Nanobody design against a bacterial GCN5-related N-acetyltransferase

A leucine on a helix, surrounded along that helix by asparagines and charged side chains, marked the site on this target, a bacterial GCN5-related N-acetyltransferase. Nearby strands added a phenylalanine and a tyrosine. All structures and binding changes described here were computed, not measured.

Target sequence: MAIKFREAKIEDYEQMYRLWQTTEGMGLSESDTKENIEKFLNKNPGLNYVCEDDGKIIGTILCGEDGRRGYLYHLAVDKKYRRNGIGKELVNLVLNSLKEKSIIKCHLFVYYENEIAKTFWEKTGWYKRNELLIYSKDIK

Starting nanobody sequence: DVQLQASGGGSVQAGGSLRLSCVASQNIDSFIFMGWYRQVPGSQRERVALIGNIVTLYAGSVEGRFTISRDNAKNSIYLQMNNLKPEDSAVYYCRADGEDAYWGQGTQVTVSS

Computed backbone of the complex, before any changes:
Amino acid sequence: MAIKFREAKIEDYEQMYRLWQTTEGMGLSESDTKENIEKFLNKNPGLNYVCEDDGKIIGTILCGEDGRRGYLYHLAVDKKYRRNGIGKELVNLVLNSLKEKSIIKCHLFVYYENEIAKTFWEKTGWYKRNELLIYSKDIK
Amino acid sequence: DVQLQASGGGSVQAGGSLRLSCVASQNIDSFIFMGWYRQVPGSQRERVALIGNIVTLYAGSVEGRFTISRDNAKNSIYLQMNNLKPEDSAVYYCRADGEDAYWGQGTQVTVSS
Repeated sequence: MAIKFREAKIEDYEQMYRLWQTTEGMGLSESDTKENIEKFLNKNPGLNYVCEDDGKIIGTILCGEDGRRGYLYHLAVDKKYRRNGIGKELVNLVLNSLKEKSIIKCHLFVYYENEIAKTFWEKTGWYKRNELLIYSKDIK
Repeated sequence: DVQLQASGGGSVQAGGSLRLSCVASQNIDSFIFMGWYRQVPGSQRERVALIGNIVTLYAGSVEGRFTISRDNAKNSIYLQMNNLKPEDSAVYYCRADGEDAYWGQGTQVTVSS
């Protein structure tokens, strides 16, 4: 079976969104409308990837960067395709692309209760930052 | 020190084919990715193709025309370039990514109309 990795395109939106909806621990909001995802992809060329199996999107990763740090979002792998290294390789693609842009540190957010995700990140060499807090404010 | 030797460049008419080779001085199993990049004068290098254990990735402009492959026994990666176009003309560089990034010397590809 030939699994293919490529840059995400806005034409992938419906398949990506369905995958996100079925992924445990995935936070979805108004930021994830088709229009907002299109803006995100256009602002962050070379940082967003999908994995497909014969045209079916089975994995996603989104990444943005602000000139100093990268931020990962929406790492998702179809349940039937997990344990095949796809998630790790999607992360490796993003890190490689960030390195090419001279960005040497990347962050992500994980819900406190999401033990599966925490285990994945720790096993793939990411470290938790206990000295920081995240504060948020909705902009109306 | 990792050394990368790129070869296989040359001149070809539009529609033609070339095959680039890159030989590493060590086992390539230890690299996360290897790949091909190209540069025209006055521009930044652009990624053309990338290969890892289960990943292959192509620039949109070459997808369907170029094929990256690797042979671990020969410590080599290859780029088969079919249906070449004048805009594919560039110096092509091999790169390996592990703890550090390593670059080979370029090999010139020239496609005439």

Numbering runs sequentially along each chain rather than by an antibody scheme. The starting nanobody packed F33 of CDR1 and V55 and L57 of CDR2 against that leucine, target L93. Its CDR3 lay beside target K99, while framework residues Y37 and R47 reached target E100. This was the initial baseline, meaning the best design so far, on which each new design was built.

The first design changed I to R at position 54 and L to I at position 57, and its predicted binding outcome against the baseline was a large loss. These CDR2 residues had covered the strand side of the site, I54 resting on target F5, I86 and E89, and L57 on target R6, Y49 and L93. The variant could not be placed reliably, and the effects of the added charge and the altered branching could not be separated.

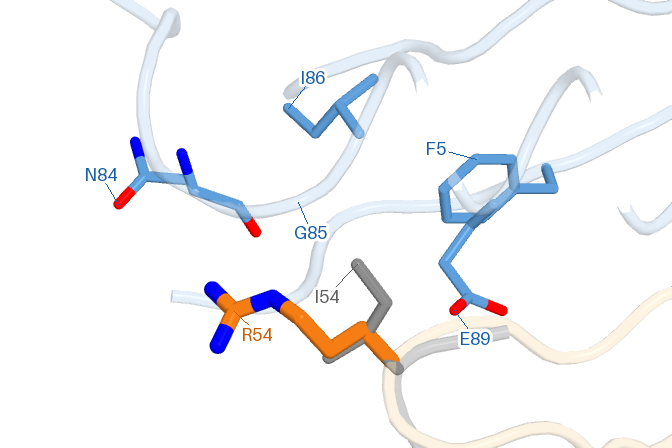
I to R at position 54, overlaid on the baseline pose, with the old side chain gray, the new one orange and target residues including F5, I86 and E89 blue. Dashes in these pictures mark polar contacts in a single prediction; the text follows the consensus of the predictions, so the two can differ.

With V to D at position 55, the interface was predicted to become much weaker. This CDR2 valine had sat against target F5, E89 and L93, and no dependable pose emerged without it. A carboxylate there probably paid both for shedding water among hydrophobic groups and for approaching the negative E89.

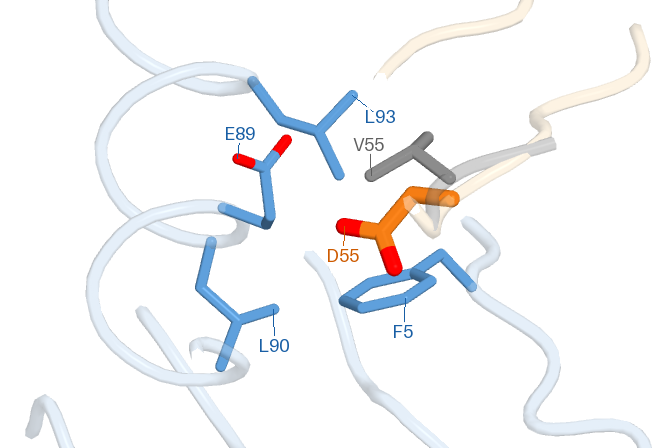
V to D at position 55, overlaid on the baseline pose beside target F5, E89, L90 and L93.

Pairing I to R at position 54 with L to V at position 57 sharply reduced modelled binding. No trustworthy arrangement replaced the CDR2 packing on target F5, Y49 and L93. Valine is hydrophobic but shorter than leucine, so lost reach was one possible cause, and the arginine was another.

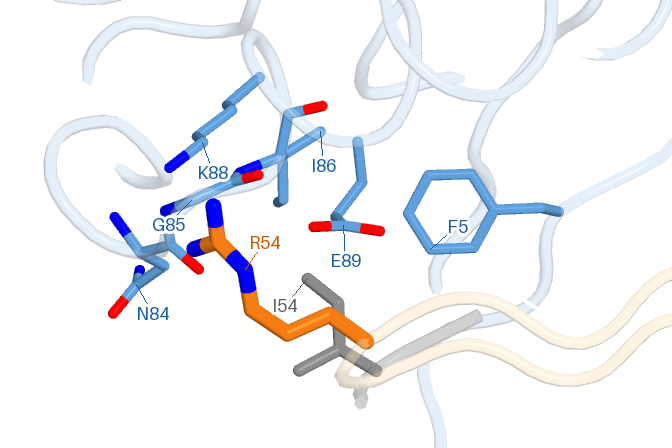
I to R at position 54, overlaid on the baseline pose near target F5, I86, K88 and E89.

The mutation of L to T at position 50 was likely a major setback. L50, in CDR2, had only grazed target L93 and N96, yet the variant had no credible pose. Such light contact did not explain the loss, though the leucine may have supported neighbouring nanobody side chains.

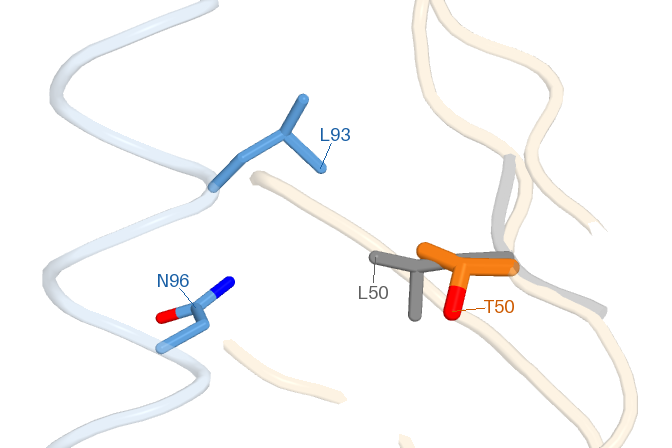
L to T at position 50, with target L93 and N96.

For L to V at position 57 together with D to L at position 100, the computed outcome was a large loss relative to the baseline. Nanobody D100, in CDR3, had just brushed target K99, whereas L57 had packed on target R6, Y49 and L93. That made position 57 the likelier cause, although the variant's own contacts were too uncertain to read.

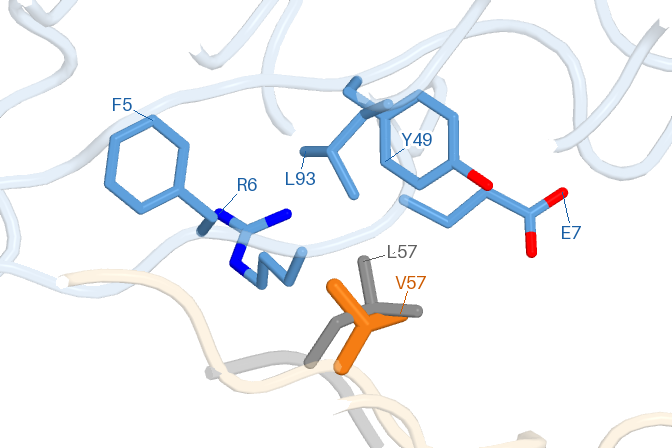
L to V at position 57, with target F5, R6, E7, Y49 and L93.

Under F to L at position 33 and L to H at position 50, the modelled interface became far weaker. The F33 ring had lain across target N92, L93 and N96, with L50 at the edge of the same patch. Removing a flat ring and adding a polar one nearby may have spoiled the cover over L93, but there was no reliable pose to confirm it.

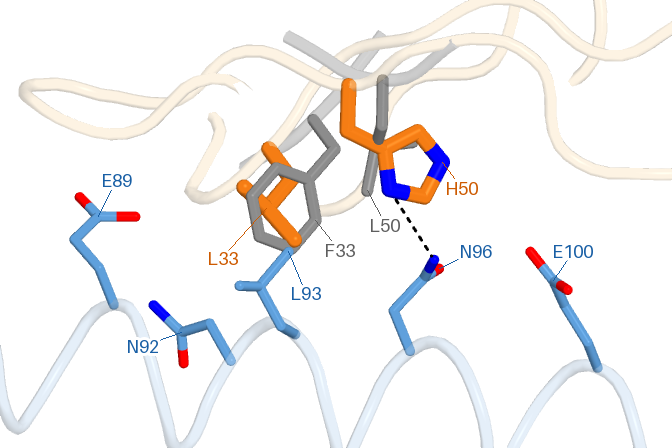
F to L at position 33 and L to H at position 50, with target N92, L93 and N96.

Combining F to L at position 33 with V to E at position 55 cut predicted binding heavily and left the placement unresolved. Both original residues had touched target L93. Glutamate plausibly met the same difficulty as aspartate beside target F5 and E89, although the missing ring could also have contributed.

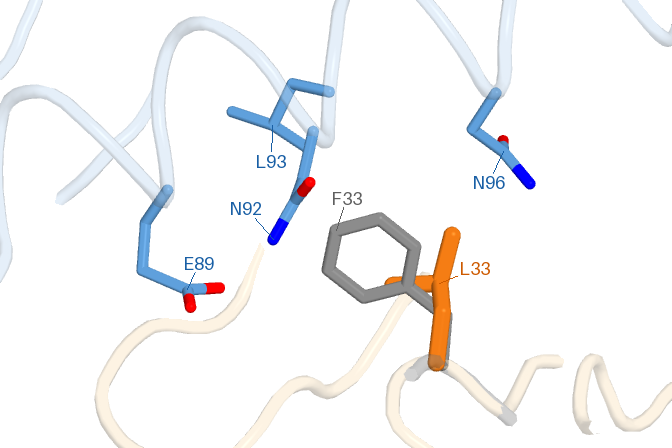
F to L at position 33, overlaid on the baseline pose beside target E89, N92, L93 and N96.

A design with F to T at position 33 and G to N at position 98 was predicted to be a severe setback. Threonine offered much less surface to target N92, L93 and N96. G98 had scarcely met target K99, but replacing a glycine could have restricted the CDR3 backbone. Without a convincing pose, either explanation remained open.

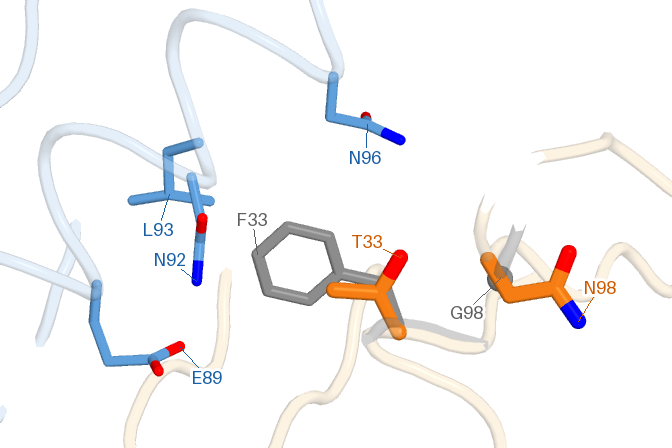
F to T at position 33 and G to N at position 98, overlaid on the baseline pose with target E89, N92, L93 and N96.

For L to V at position 57 alone, the predicted result against the baseline was a large loss. Again no pose could be trusted, suggesting that a short, beta-branched side chain could not replace leucine against target R6, Y49 and L93. This mutation was enough to account for the earlier losses in designs containing it, whatever its partners did.

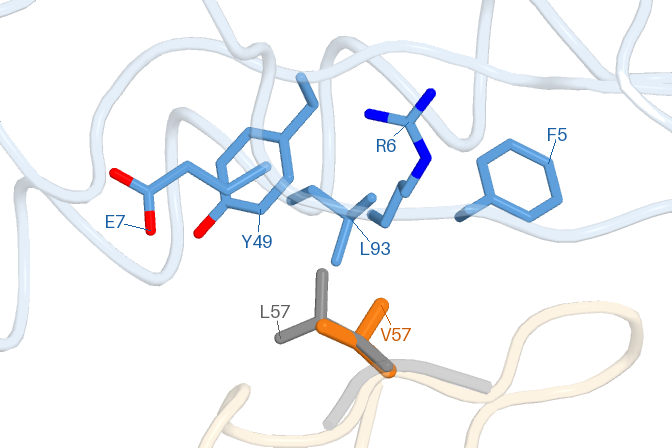
L to V at position 57, shown among target R6, Y49 and L93.

With F to Y at position 33 and D to N at position 97, the interface was predicted to grow stronger. Y33 kept the ring's packing and added hydrogen bonds to target E89 and the L93 backbone. In CDR3, N97 still hydrogen-bonded to target N96 and exchanged the salt bridge with target K99 for a hydrogen bond. Nanobody R95 gained a hydrogen bond to target N96 and a salt bridge with E100. Nanobody R47 lost its bond to N96 but packed on E100, and I54 left target I86. The added polar contacts plausibly helped, though neither mutation was isolated here. Both entered the baseline.

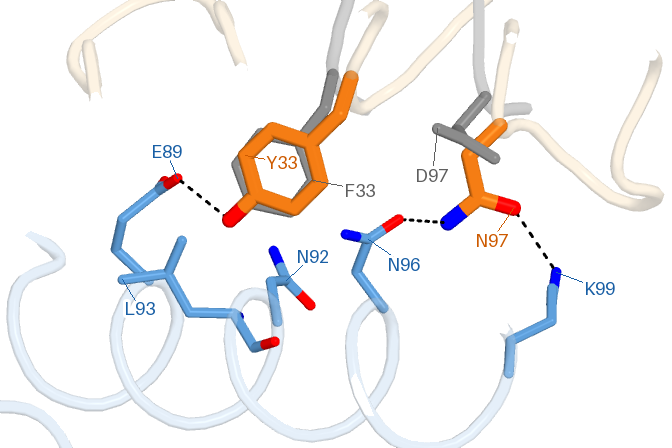
F to Y at position 33 and D to N at position 97, with target E89, N92, L93, N96 and K99.

Changing G to S at position 52 and I to R at position 54 left modelled binding about where it was. S52 made glancing contact with target E89, where glycine had made no steady contact. R54 traded packing on target F5 and E89 for hydrogen bonds to the backbone of target N84 and G85, perhaps an even exchange. Arginine was thus tolerated in this setting, but neither mutation was kept.

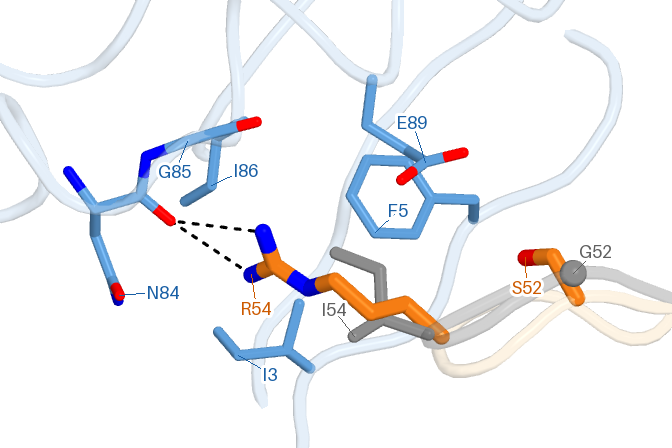
I to R at position 54 and G to S at position 52, with target F5, N84, G85 and E89.

The combination of V to T at position 55 and D to Y at position 100 was likely an improvement. In this baseline V55 had packed on target F5 and E89, whereas T55 packed on F5 and L93 and hydrogen-bonded to E89. Threonine has roughly valine's shape and, unlike the carboxylates tried there, can donate a hydrogen bond to glutamate. Nanobody Y100 touched target K99 as lightly as D100 had, but the G98 backbone gained a hydrogen bond to that lysine. Either mutation could have contributed, and both were carried forward.

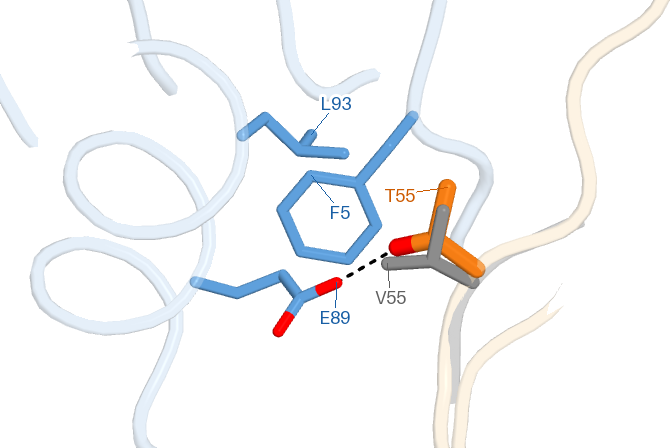
V to T at position 55, with target F5, E89 and L93.

The computed outcome for N to D at position 97, compared with that baseline, was a loss. This reversion restored the salt bridge with target K99 and kept the packing there, but gave up the hydrogen bonds to target N96 and K99. The neutral amide apparently suited this spot better, perhaps because it linked both residues at a lower cost in shedding water. N97 stayed.

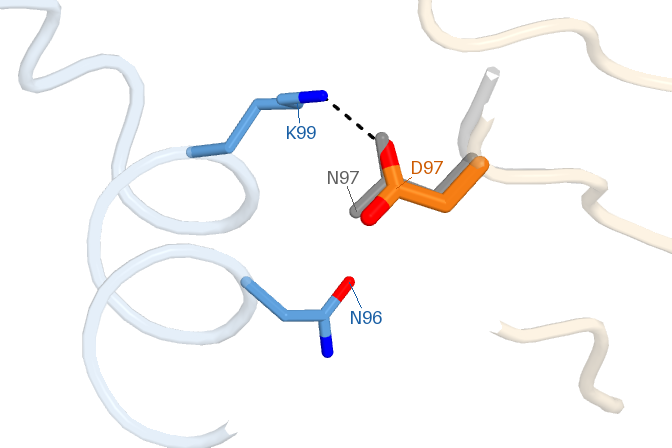
N to D at position 97, with target N96 and K99.

Under R to Y at position 95, the predicted interface became stronger. This CDR3 residue kept its hydrogen bond to target N96 and replaced its salt bridge to target E100 with packing on both residues. Nanobody R47 moved its salt bridge from E100 to target E7 and stopped packing on E100, while Y37 lost its hydrogen bond there. The ring's fit against the helix may have outweighed those losses, and removing a positive charge near target K99 may also have helped. Y95 joined the baseline.

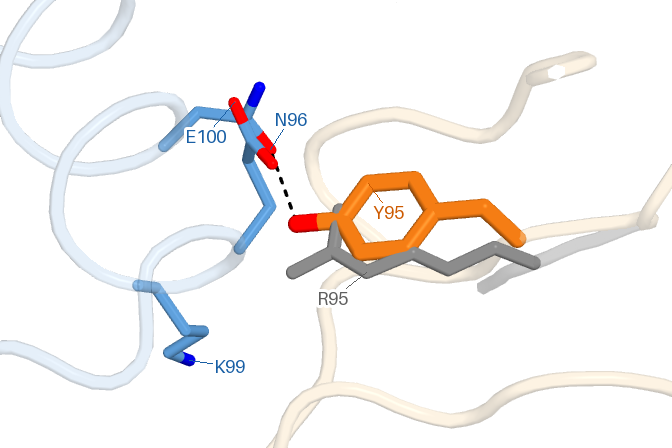
R to Y at position 95, with target N96, K99 and E100.

Mutating L to F at position 50 greatly reduced expected binding, and the baseline stood. Leucine's faint contact with target L93 and N96 gave way to no reliable pose at all. Since the smaller threonine had also fared badly, the position probably required a particular size and shape, which the target contacts alone did not reveal.

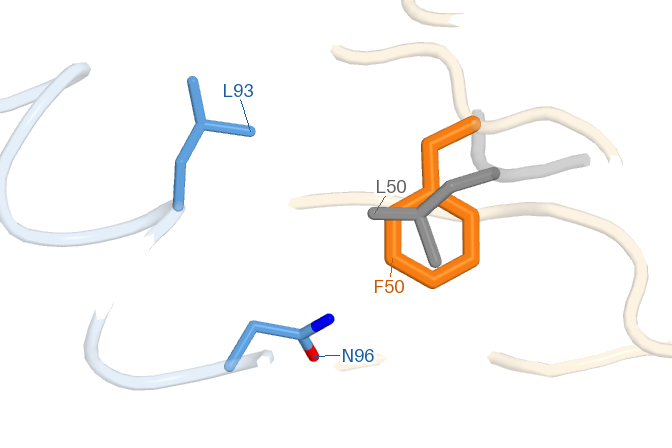
L to F at position 50, with target L93 and N96.

The best design overall carried Y33, T55, Y95, N97 and Y100. It was predicted to bind far better than the starting nanobody, with moderate confidence in its modelled interface.

Final nanobody sequence: DVQLQASGGGSVQAGGSLRLSCVASQNIDSFIYMGWYRQVPGSQRERVALIGNITTLYAGSVEGRFTISRDNAKNSIYLQMNNLKPEDSAVYYCYANGEYAYWGQGTQVTVSS

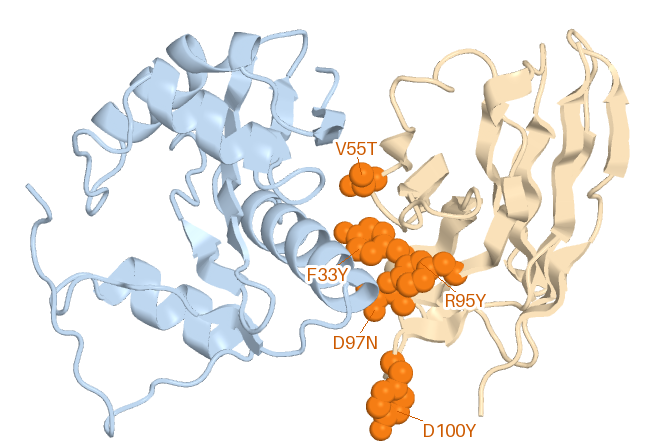
The whole final complex, with the target pale blue, the nanobody pale orange and the side chains that differ from the start as orange spheres.

The predictions favored neutral side chains that both packed and hydrogen-bonded along the target helix. On the nanobody, that meant tyrosine at 33 over target N92, L93 and N96, tyrosine at 95 against target N96 and E100, a small hydroxyl-bearing residue at 55 between target F5 and E89, and an amide at 97 beside target N96 and K99. Of these, only the choices at 95 and 97 were tested singly. Around them, nanobody R47 reached target E7, Y49 and S97, Y37 and W103 rested on target E100, and G98 and A101 met target K99.

The predictions also favored keeping the nanobody's leucines at 50 and 57, although neither was among the main final contacts, while position 54 appeared more forgiving. They argued against acids at 55 and 97, resizing 50 and shortening 57, and, on the evidence of paired mutations only, against removing the aromatic ring at 33.